A phenylalanine on the last strand of the target is the landmark of this site. The target is an AsnC family transcriptional regulator from Paracoccaceae, possibly just one domain of it, and the binder is a 73-residue minibinder. Every structure and binding effect here is a computed prediction, not a measurement, and may be mistaken.

Target: MRPVFVQFRCIPGKTYEVADAIYDREIVSELYSTSGDYDLIAKIYIPEDRDVGHYLSENLFDIPGISRTLTTMTFKAF

Starting binder: DFDELVDAESRRQVRRFLRELAKYDPRLARRVRREIRAYLRAGRNLTLILAYPDYDPDDPDPGPGFEVRIIVH

Modelled complex:
């Protein structure tokens, strides 16, 4: 499993419903409210053999109330 | 490619990063690959960051484009 961070912008008034739905997917290790252009940030684990975009679309982006996402990926070369 | 510069896990991480970046800008990915190689040859440790919008094919509110950062330790 590899972690990515996803920020969610929610339709006004839907943030709590979206947050609950994200938690129910059981792929989120951490979820926080944010200020600014996005409302939520989640740390999400993705199987090593899956494409990140397809995995997120299949597991998260069908949640009603999401208007936009931003995915942040980190990679370390030591 | 990077076989002689870093261990196998680090090579996988660099390859994944460059593959994801190339989806957005393959010419930039080639330039960044050269920079990564130069830093690794100099013995530096790196954190590579790619951030991008990936939802809403019908976005009426244009978000930011992708962002690439290389943090050199």
């Amino acid at each position: 499993m590899r972690p990515v961070f996803v920020q969610f912008r929610c339709i006004p008034g839907k943030t709590y419903e979206v947050a609950d739905a994200i938690y129910d997917r059981e792929i989120v290790s951490e979820l926080y409210s944010t200020s600014g252009d996005y409302d939520l940030i989640a740390k999400i684990y993705i199987p090593e053999d899956r494409d990140v975009g397809h995995y997120l679309s299949e597991n998260l982006f069908d949640i009603p109330g999401i208007s936009r996402t931003l995915t942040t990926m980190t990679f370390k070369a030591f | 490619d990077f076989d002689e510069l870093v261990d196998a896990e680090s090579r996988r991480q660099v390859r994944r990063f460059l593959r994801e970046l190339a989806k957005y800008d393959p010419r930039l990915a080639r330039r960044v690959r050269r920079e990564i190689r130069a830093y690794l040859r100099a013995g530096r440790n790196l954190t590579l960051i790619l951030a991008y919008p990936d939802y809403d094919p019908d976005d009426p509110d244009p978000g930011p484009g992708f962002e690439v950062r290389i943090i050199v330790h």

That landmark is the target's F75. At the start, the binder's first strand pairs with the target strand carrying it, while the binder's first helix lies against F75 and its neighbours. Each candidate edits the running best, initially the starting binder.

Could you check whether D61E gives the target a stronger partner than the running best? No, it is predicted to be a far weaker one. The binder's D61 lies in a loop and only grazes the target's R68, yet with glutamate there is no reliable model of the complex. So faint a contact does not explain the loss.

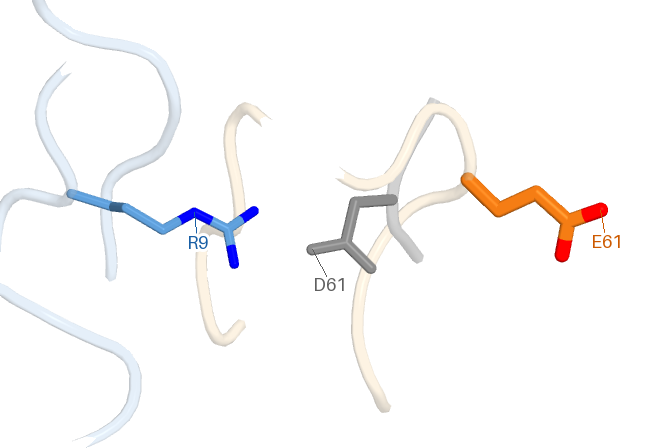
D61E laid onto the earlier pose near the target's R9, with the old side chain gray, the new one orange and the target blue. The close-ups each come from a single predicted structure, whose polar contacts are dashed; the text counts only contacts that most of the models share.

Could you advise me whether L50H weakens or strengthens the binder's grip? It weakens the predicted grip greatly. L50, in the binder's pairing strand, forms a backbone hydrogen bond with the target's M73, but the histidine candidate finds no dependable pose. Histidine has the same backbone groups, so its polar ring is the likely trouble beside the target's greasy methionine.

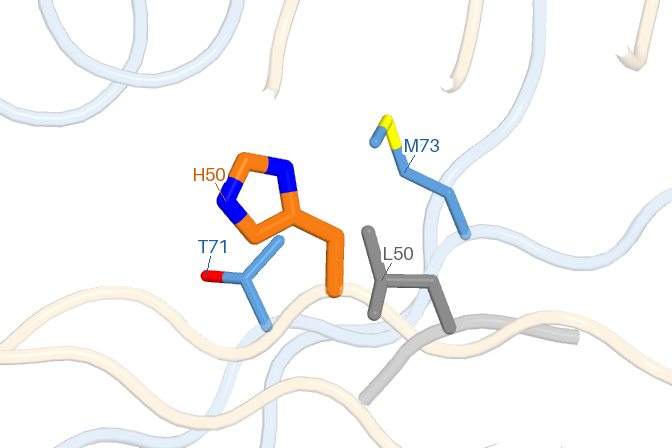
L50H with the target's T71 and M73.

Does L50N make this a weaker binder? Yes, far weaker in the prediction. The pairing with the target's M73 again gives way to an uncertain placement. Asparagine is near leucine in size but polar, which suggests that this position needs hydrophobic character.

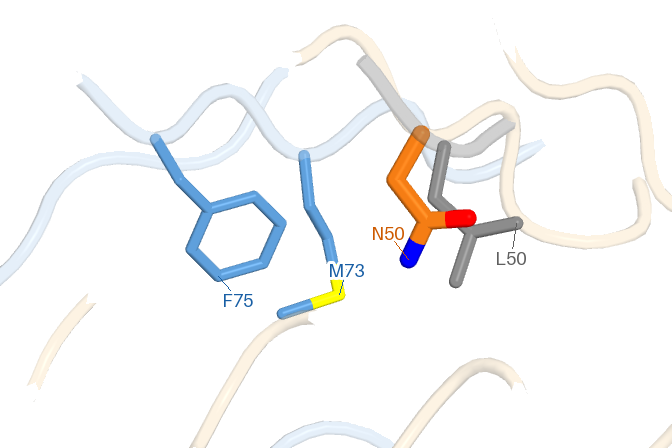
L50N laid onto the earlier pose, with the target's M73 and F75.

Tell me if E20K compromises binding. Yes, predicted binding is severely compromised. The binder's E20, on the first helix, rests against the target's M73 and near its D51. Lysine might seem a better neighbour for an aspartate, but no credible complex emerges. Perhaps another positive charge is unwelcome between the binder's R16 and K23.

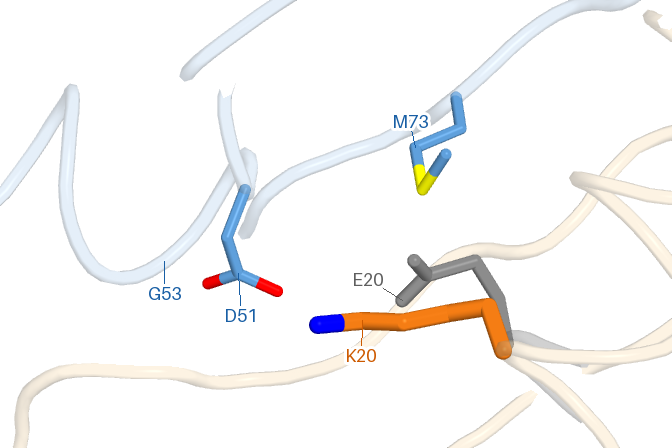
E20K with the target's D51, G53 and M73.

Could you let me know whether I49V is likely to hurt the interaction? Yes, it is expected to hurt. The binder's I49, in the pairing strand, just brushes the target's T72, M73 and T74, and trimming it to valine leaves the pose in doubt. Those light contacts offer little explanation, and the running best is still the starting binder.

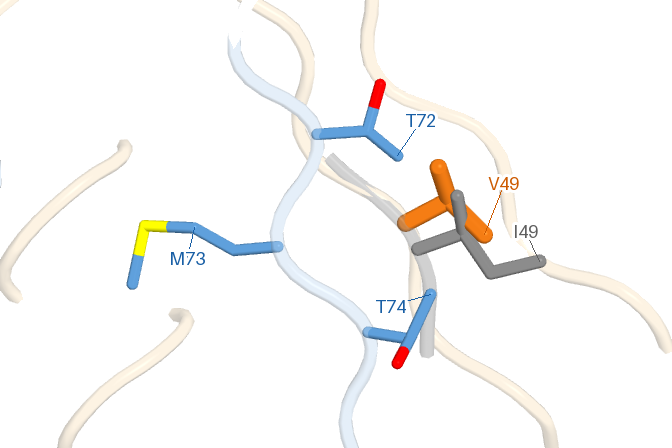
I49V with the target's T72, M73 and T74.

If you have time, could you check whether P64A gives the target a stronger partner? Yes, a stronger one is predicted. The binder's loop residue P64 skims the target's R68, whereas alanine makes no lasting contact. Elsewhere, the binder's D54 gains a backbone pairing with the target's T69 and contact with R68, giving up F61 and another hydrogen bond to T69. The binder's L50 reaches the target's F75, while its A51 leaves the target's T72. Removing the rigid proline may let the strand's end settle better. P64A joins the running best.

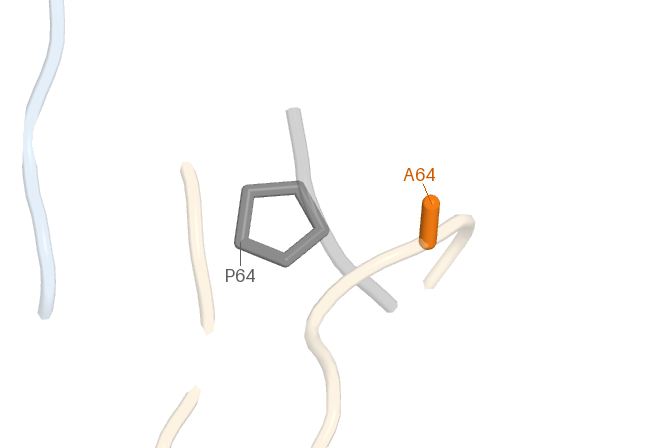
P64A, with the old binder laid onto the new pose and no target residue close enough to draw.

Does Y52I weaken or strengthen the grip on the target? It strengthens the modelled grip. At this binder strand position, isoleucine keeps both of tyrosine's contacts: a backbone hydrogen bond with the target's T71 and packing against M73. The binder's Y55 gains the target's V52, while its L50 and P57 lose the target's F75 and S57, respectively. Isoleucine's branched side chain favors strands and may fit the methionine more neatly. Y52I is carried forward.

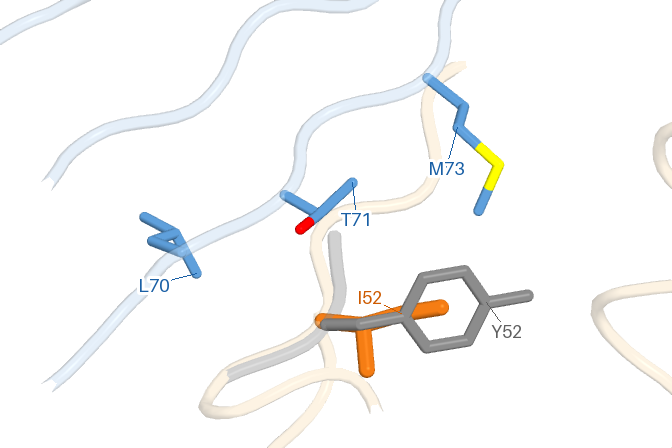
Y52I with the target's L70, T71 and M73.

Does A51R make this a weaker binder of the target? No, predicted binding is about unchanged. The binder's A51, in the pairing strand, currently touches the target's T72, and arginine reaches L70 as well. Meanwhile, among other shifts, the binder's D54 trades a salt bridge with the target's R68 for contacts with F61 and T69. The changes seem to cancel, and alanine stays.

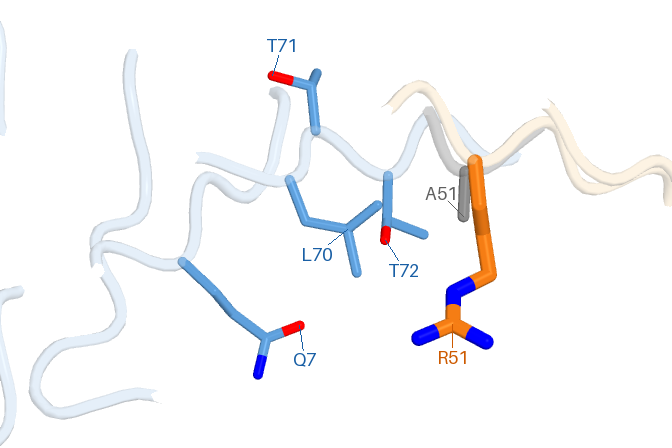
A51R with the target's Q7, L70, T71 and T72.

Tell me if F17H/L50E compromises binding. Yes, the predicted loss is large. The binder's helix residue F17 lies against the target's F75, and its L50 both pairs with and leans on the target's M73. After the edits, the binder cannot be placed with confidence. Both put polar groups on a hydrophobic patch, though their separate effects cannot be told apart.

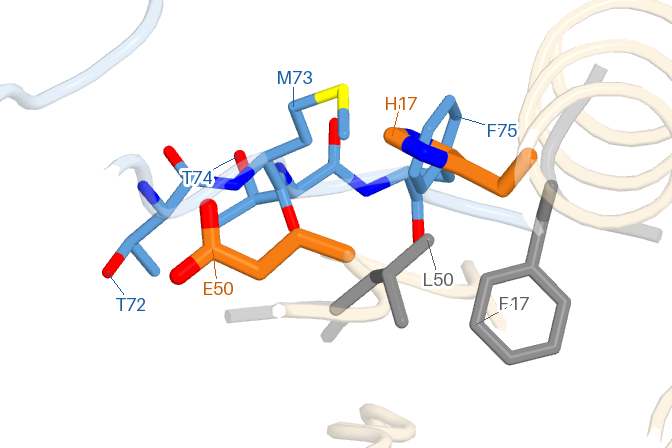
F17H/L50E laid onto the earlier pose, with the target's T72, M73, T74 and F75.

If it isn't too much trouble, could you say whether L50W is likely to hurt the interaction? Yes, it is predicted to hurt badly. Leucine's close fit with the target's M73 is replaced by an unreliable pose. Tryptophan is largely hydrophobic but much bulkier, so, taken with the polar replacements, this suggests that binder position 50 needs both nonpolar character and moderate size.

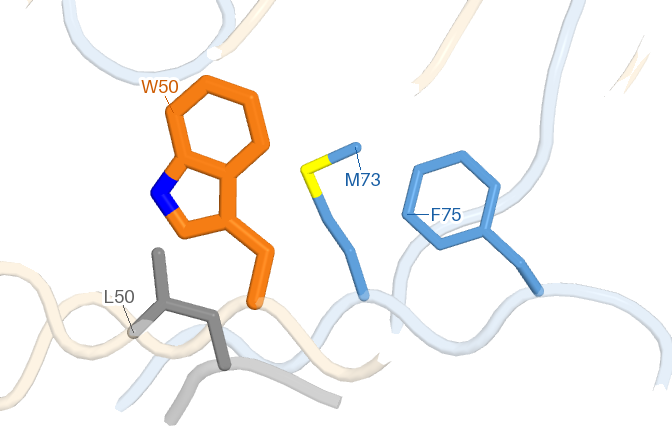
L50W with the target's M73 and F75.

Could you check whether L48M gives the target a stronger partner than the running best? No, the prediction is for an equivalent one. The binder's strand residue L48 pairs with the backbone of the target's F75 and touches its side chain. Methionine does both and also reaches the target's K76. A flexible hydrophobic chain of similar size apparently serves equally well, and leucine is retained.

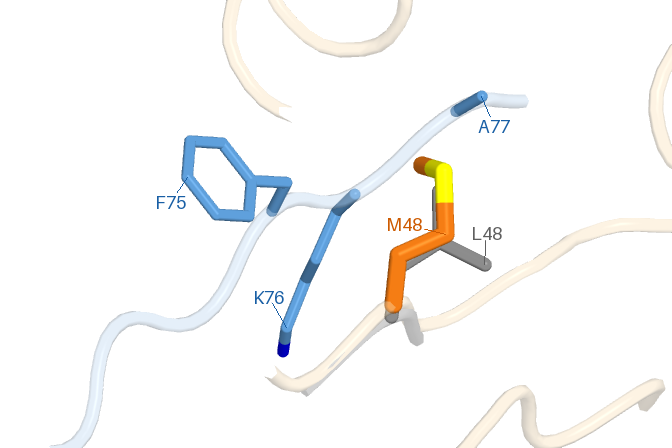
L48M with the target's F75, K76 and A77.

Could you kindly advise me whether E20Q weakens or strengthens the grip? It weakens the computed grip. Glutamine still rests on the target's M73 and removes the like-charge pairing with its D51, but farther off the binder's D54 shifts from the target's R68 toward F61 and T71. Together with the lysine result, this suggests that the negative charge at binder position 20 is useful despite the nearby aspartate.

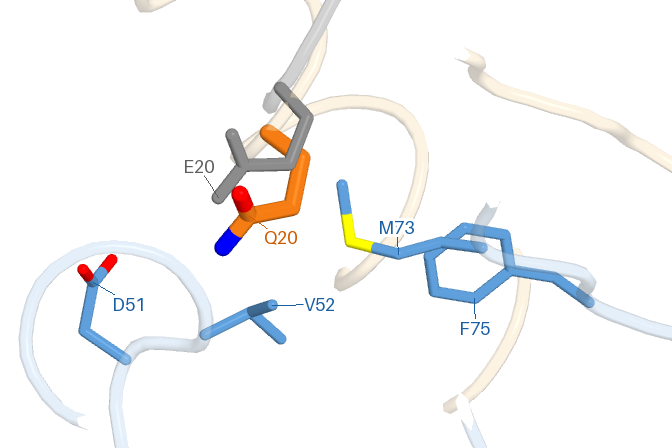
E20Q with the target's D51, V52, M73 and F75.

Does A51Q make this a weaker binder? No, modelled binding stays about the same. Where alanine simply touches the target's T72, glutamine hydrogen-bonds to it and reaches L70, while the binder's L50 loses its packing against the target's M73. As with arginine, there seems to be room for a longer side chain but no reward, so the edit is not kept.

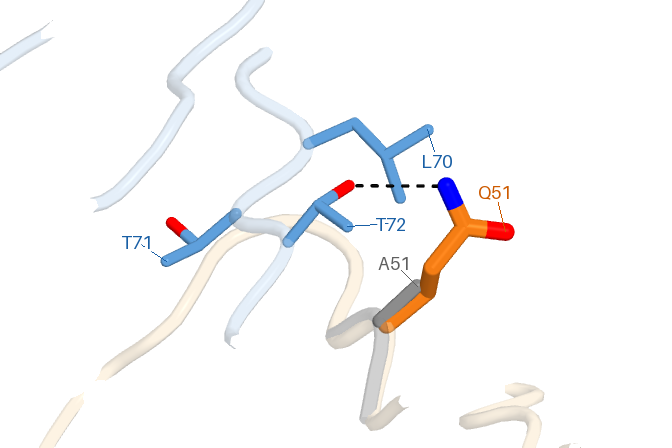
A51Q with the target's L70, T71 and T72.

Tell me if S10H/L48N compromises binding. Yes, predicted binding suffers greatly. The binder's helix residue S10 sits against the target's A77 and hydrogen-bonds to the backbone of F78, while the binder's L48 engages the target's F75. This candidate yields no trustworthy complex. Histidine may crowd the serine's spot, or asparagine may suit the aromatic ring poorly; either or both could be responsible.

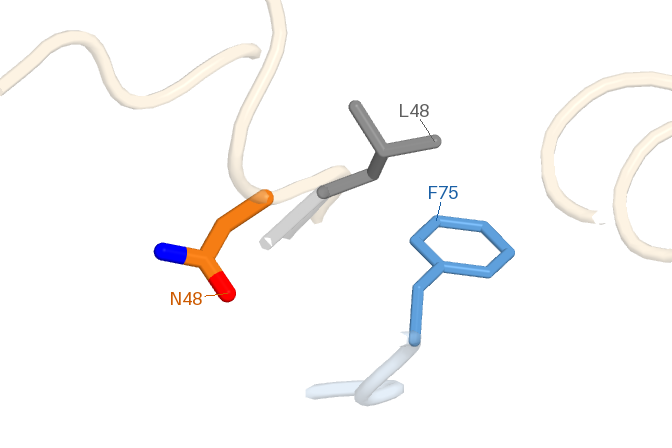
The L48N edit with the target's F75.

Could you let me know whether F17V is likely to hurt the interaction? Yes, it is expected to hurt a great deal. The binder's F17 meets the target's F75, and with valine the pose becomes uncertain. Valine is hydrophobic but short, so a large nonpolar side chain is probably needed to reach from the helix, which would also fit the earlier candidate containing histidine here.

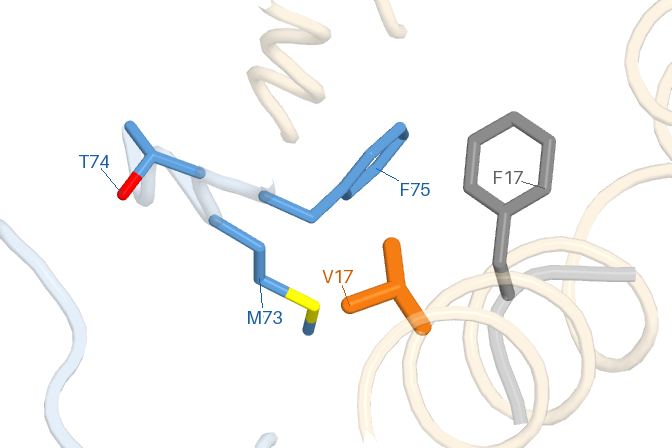
F17V with the target's M73, T74 and F75.

Could you check for me whether L48Y/Y55H gives the target a stronger partner? No, a far weaker one is predicted. In the running best, the binder's L48 lies on the target's F75, and its Y55, at the strand's end, lies against the target's V52, G53, T71 and M73. No convincing pose survives the edits. Tyrosine may be too bulky at 48, or histidine too small and polar at 55, but neither is tested alone.

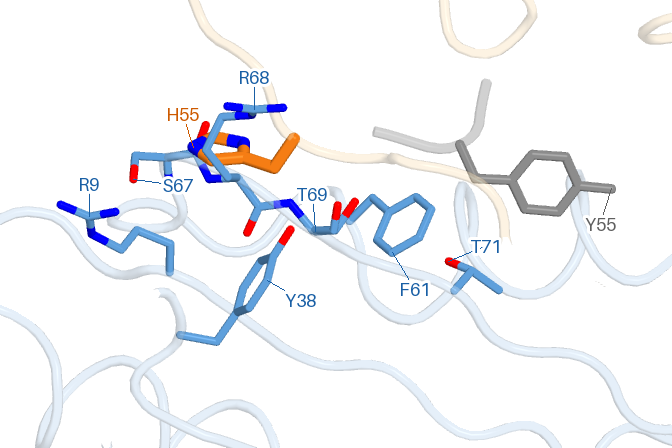
The Y55H edit laid onto the earlier pose, with the target's R9, Y38, F61, S67, R68, T69 and T71.

Does Q13E/G63R weaken or strengthen the binder's grip? It strengthens the predicted grip. On the binder's helix, glutamate keeps glutamine's contacts with the target's F75 and K76 and adds a hydrogen bond to the K76 backbone. In the binder's loop, G63 has no consistent contact, while arginine lightly brushes the target's G53 and S57. The binder's D54 and Y55 gain the target's F61, and D54 exchanges its salt bridge with the target's R68 for a hydrogen bond to T71. An acid may suit the neighbourhood of the target's lysine, but the credit cannot be divided. Both edits enter the running best.

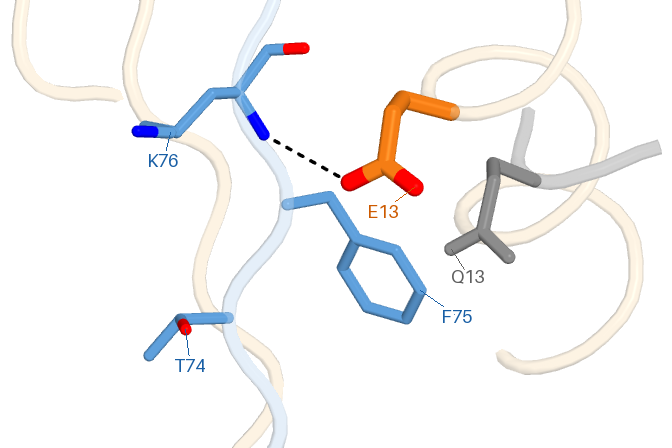
The Q13E edit with the target's T74, F75 and K76.

Does E20R make this a weaker binder of the target? Yes, much weaker by prediction. The binder's E20 now forms a salt bridge with the target's R2. Arginine keeps the contact with the target's M73 and adds F75, but loses that bridge. Charge probably matters more than extra packing here, since neutral glutamine does worse than glutamate and both positive replacements do far worse.

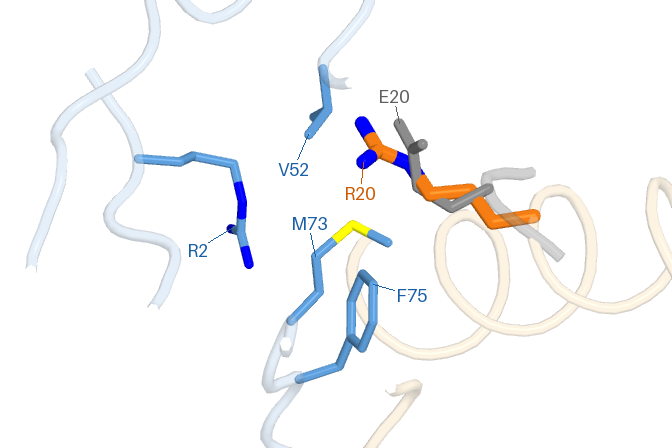
E20R with the target's R2, V52, M73 and F75.

Tell me if L46A compromises binding. Yes, predicted binding is heavily compromised. The binder's L46 begins the pairing strand with a backbone hydrogen bond to the target's A77, and the alanine candidate has no dependable pose. Alanine could make that bond too, so the contact does not explain the result; the leucine side chain may help hold the strand in place.

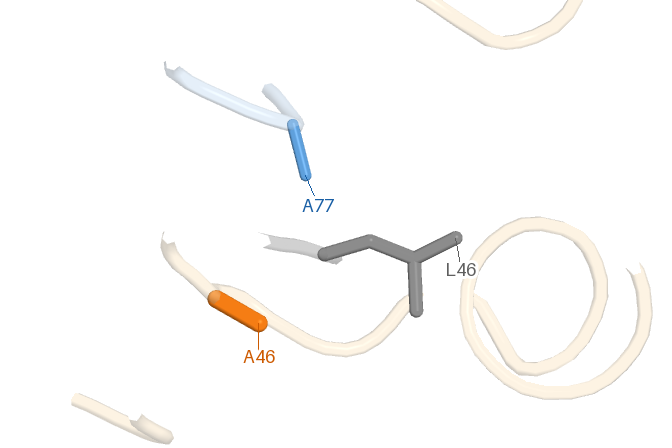
L46A with the target's A77.

The best design overall carries Q13E/Y52I/G63R/P64A. It is predicted to bind far better than the starting binder, and its interface is modelled with confidence.

Final binder: DFDELVDAESRREVRRFLRELAKYDPRLARRVRREIRAYLRAGRNLTLILAIPDYDPDDPDPRAGFEVRIIVH

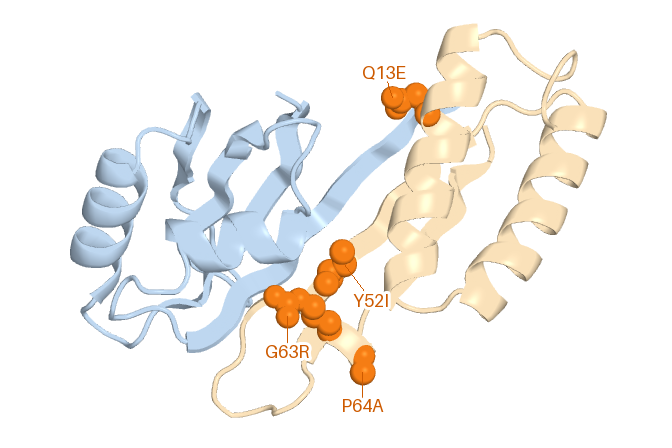
The whole final complex, with the target pale blue, the binder pale orange and the side chains that differ from the start as orange spheres.

What does this target want from a binder? The predictions favor a strand that pairs along its backbone, with binder positions 46, 48, 50 and 52 meeting the target's A77, F75, M73 and T71, and binder D54 and Y55 continuing to the target's T69 and F61. That strand does best with medium-sized hydrophobic side chains: leucine at 46 and 50, leucine or methionine at 48, and isoleucine at 49 and 52. Binder position 51 tolerates longer polar residues without gain.

On the binder's helix, the predictions favor phenylalanine at 17 against the target's F75 and glutamate at 20 near the target's R2. The best design also keeps binder S10 by the target's F78 and binder K23 bridging to the target's D51. In the binder's loop, alanine is favored over proline at 64, while E13 and R63 are supported only as a pair. The predictions argue against polar or oversized residues at binder position 50, shrinking 17, 46 or 49, lengthening the aspartate at 61, and removing or reversing the negative charge at 20.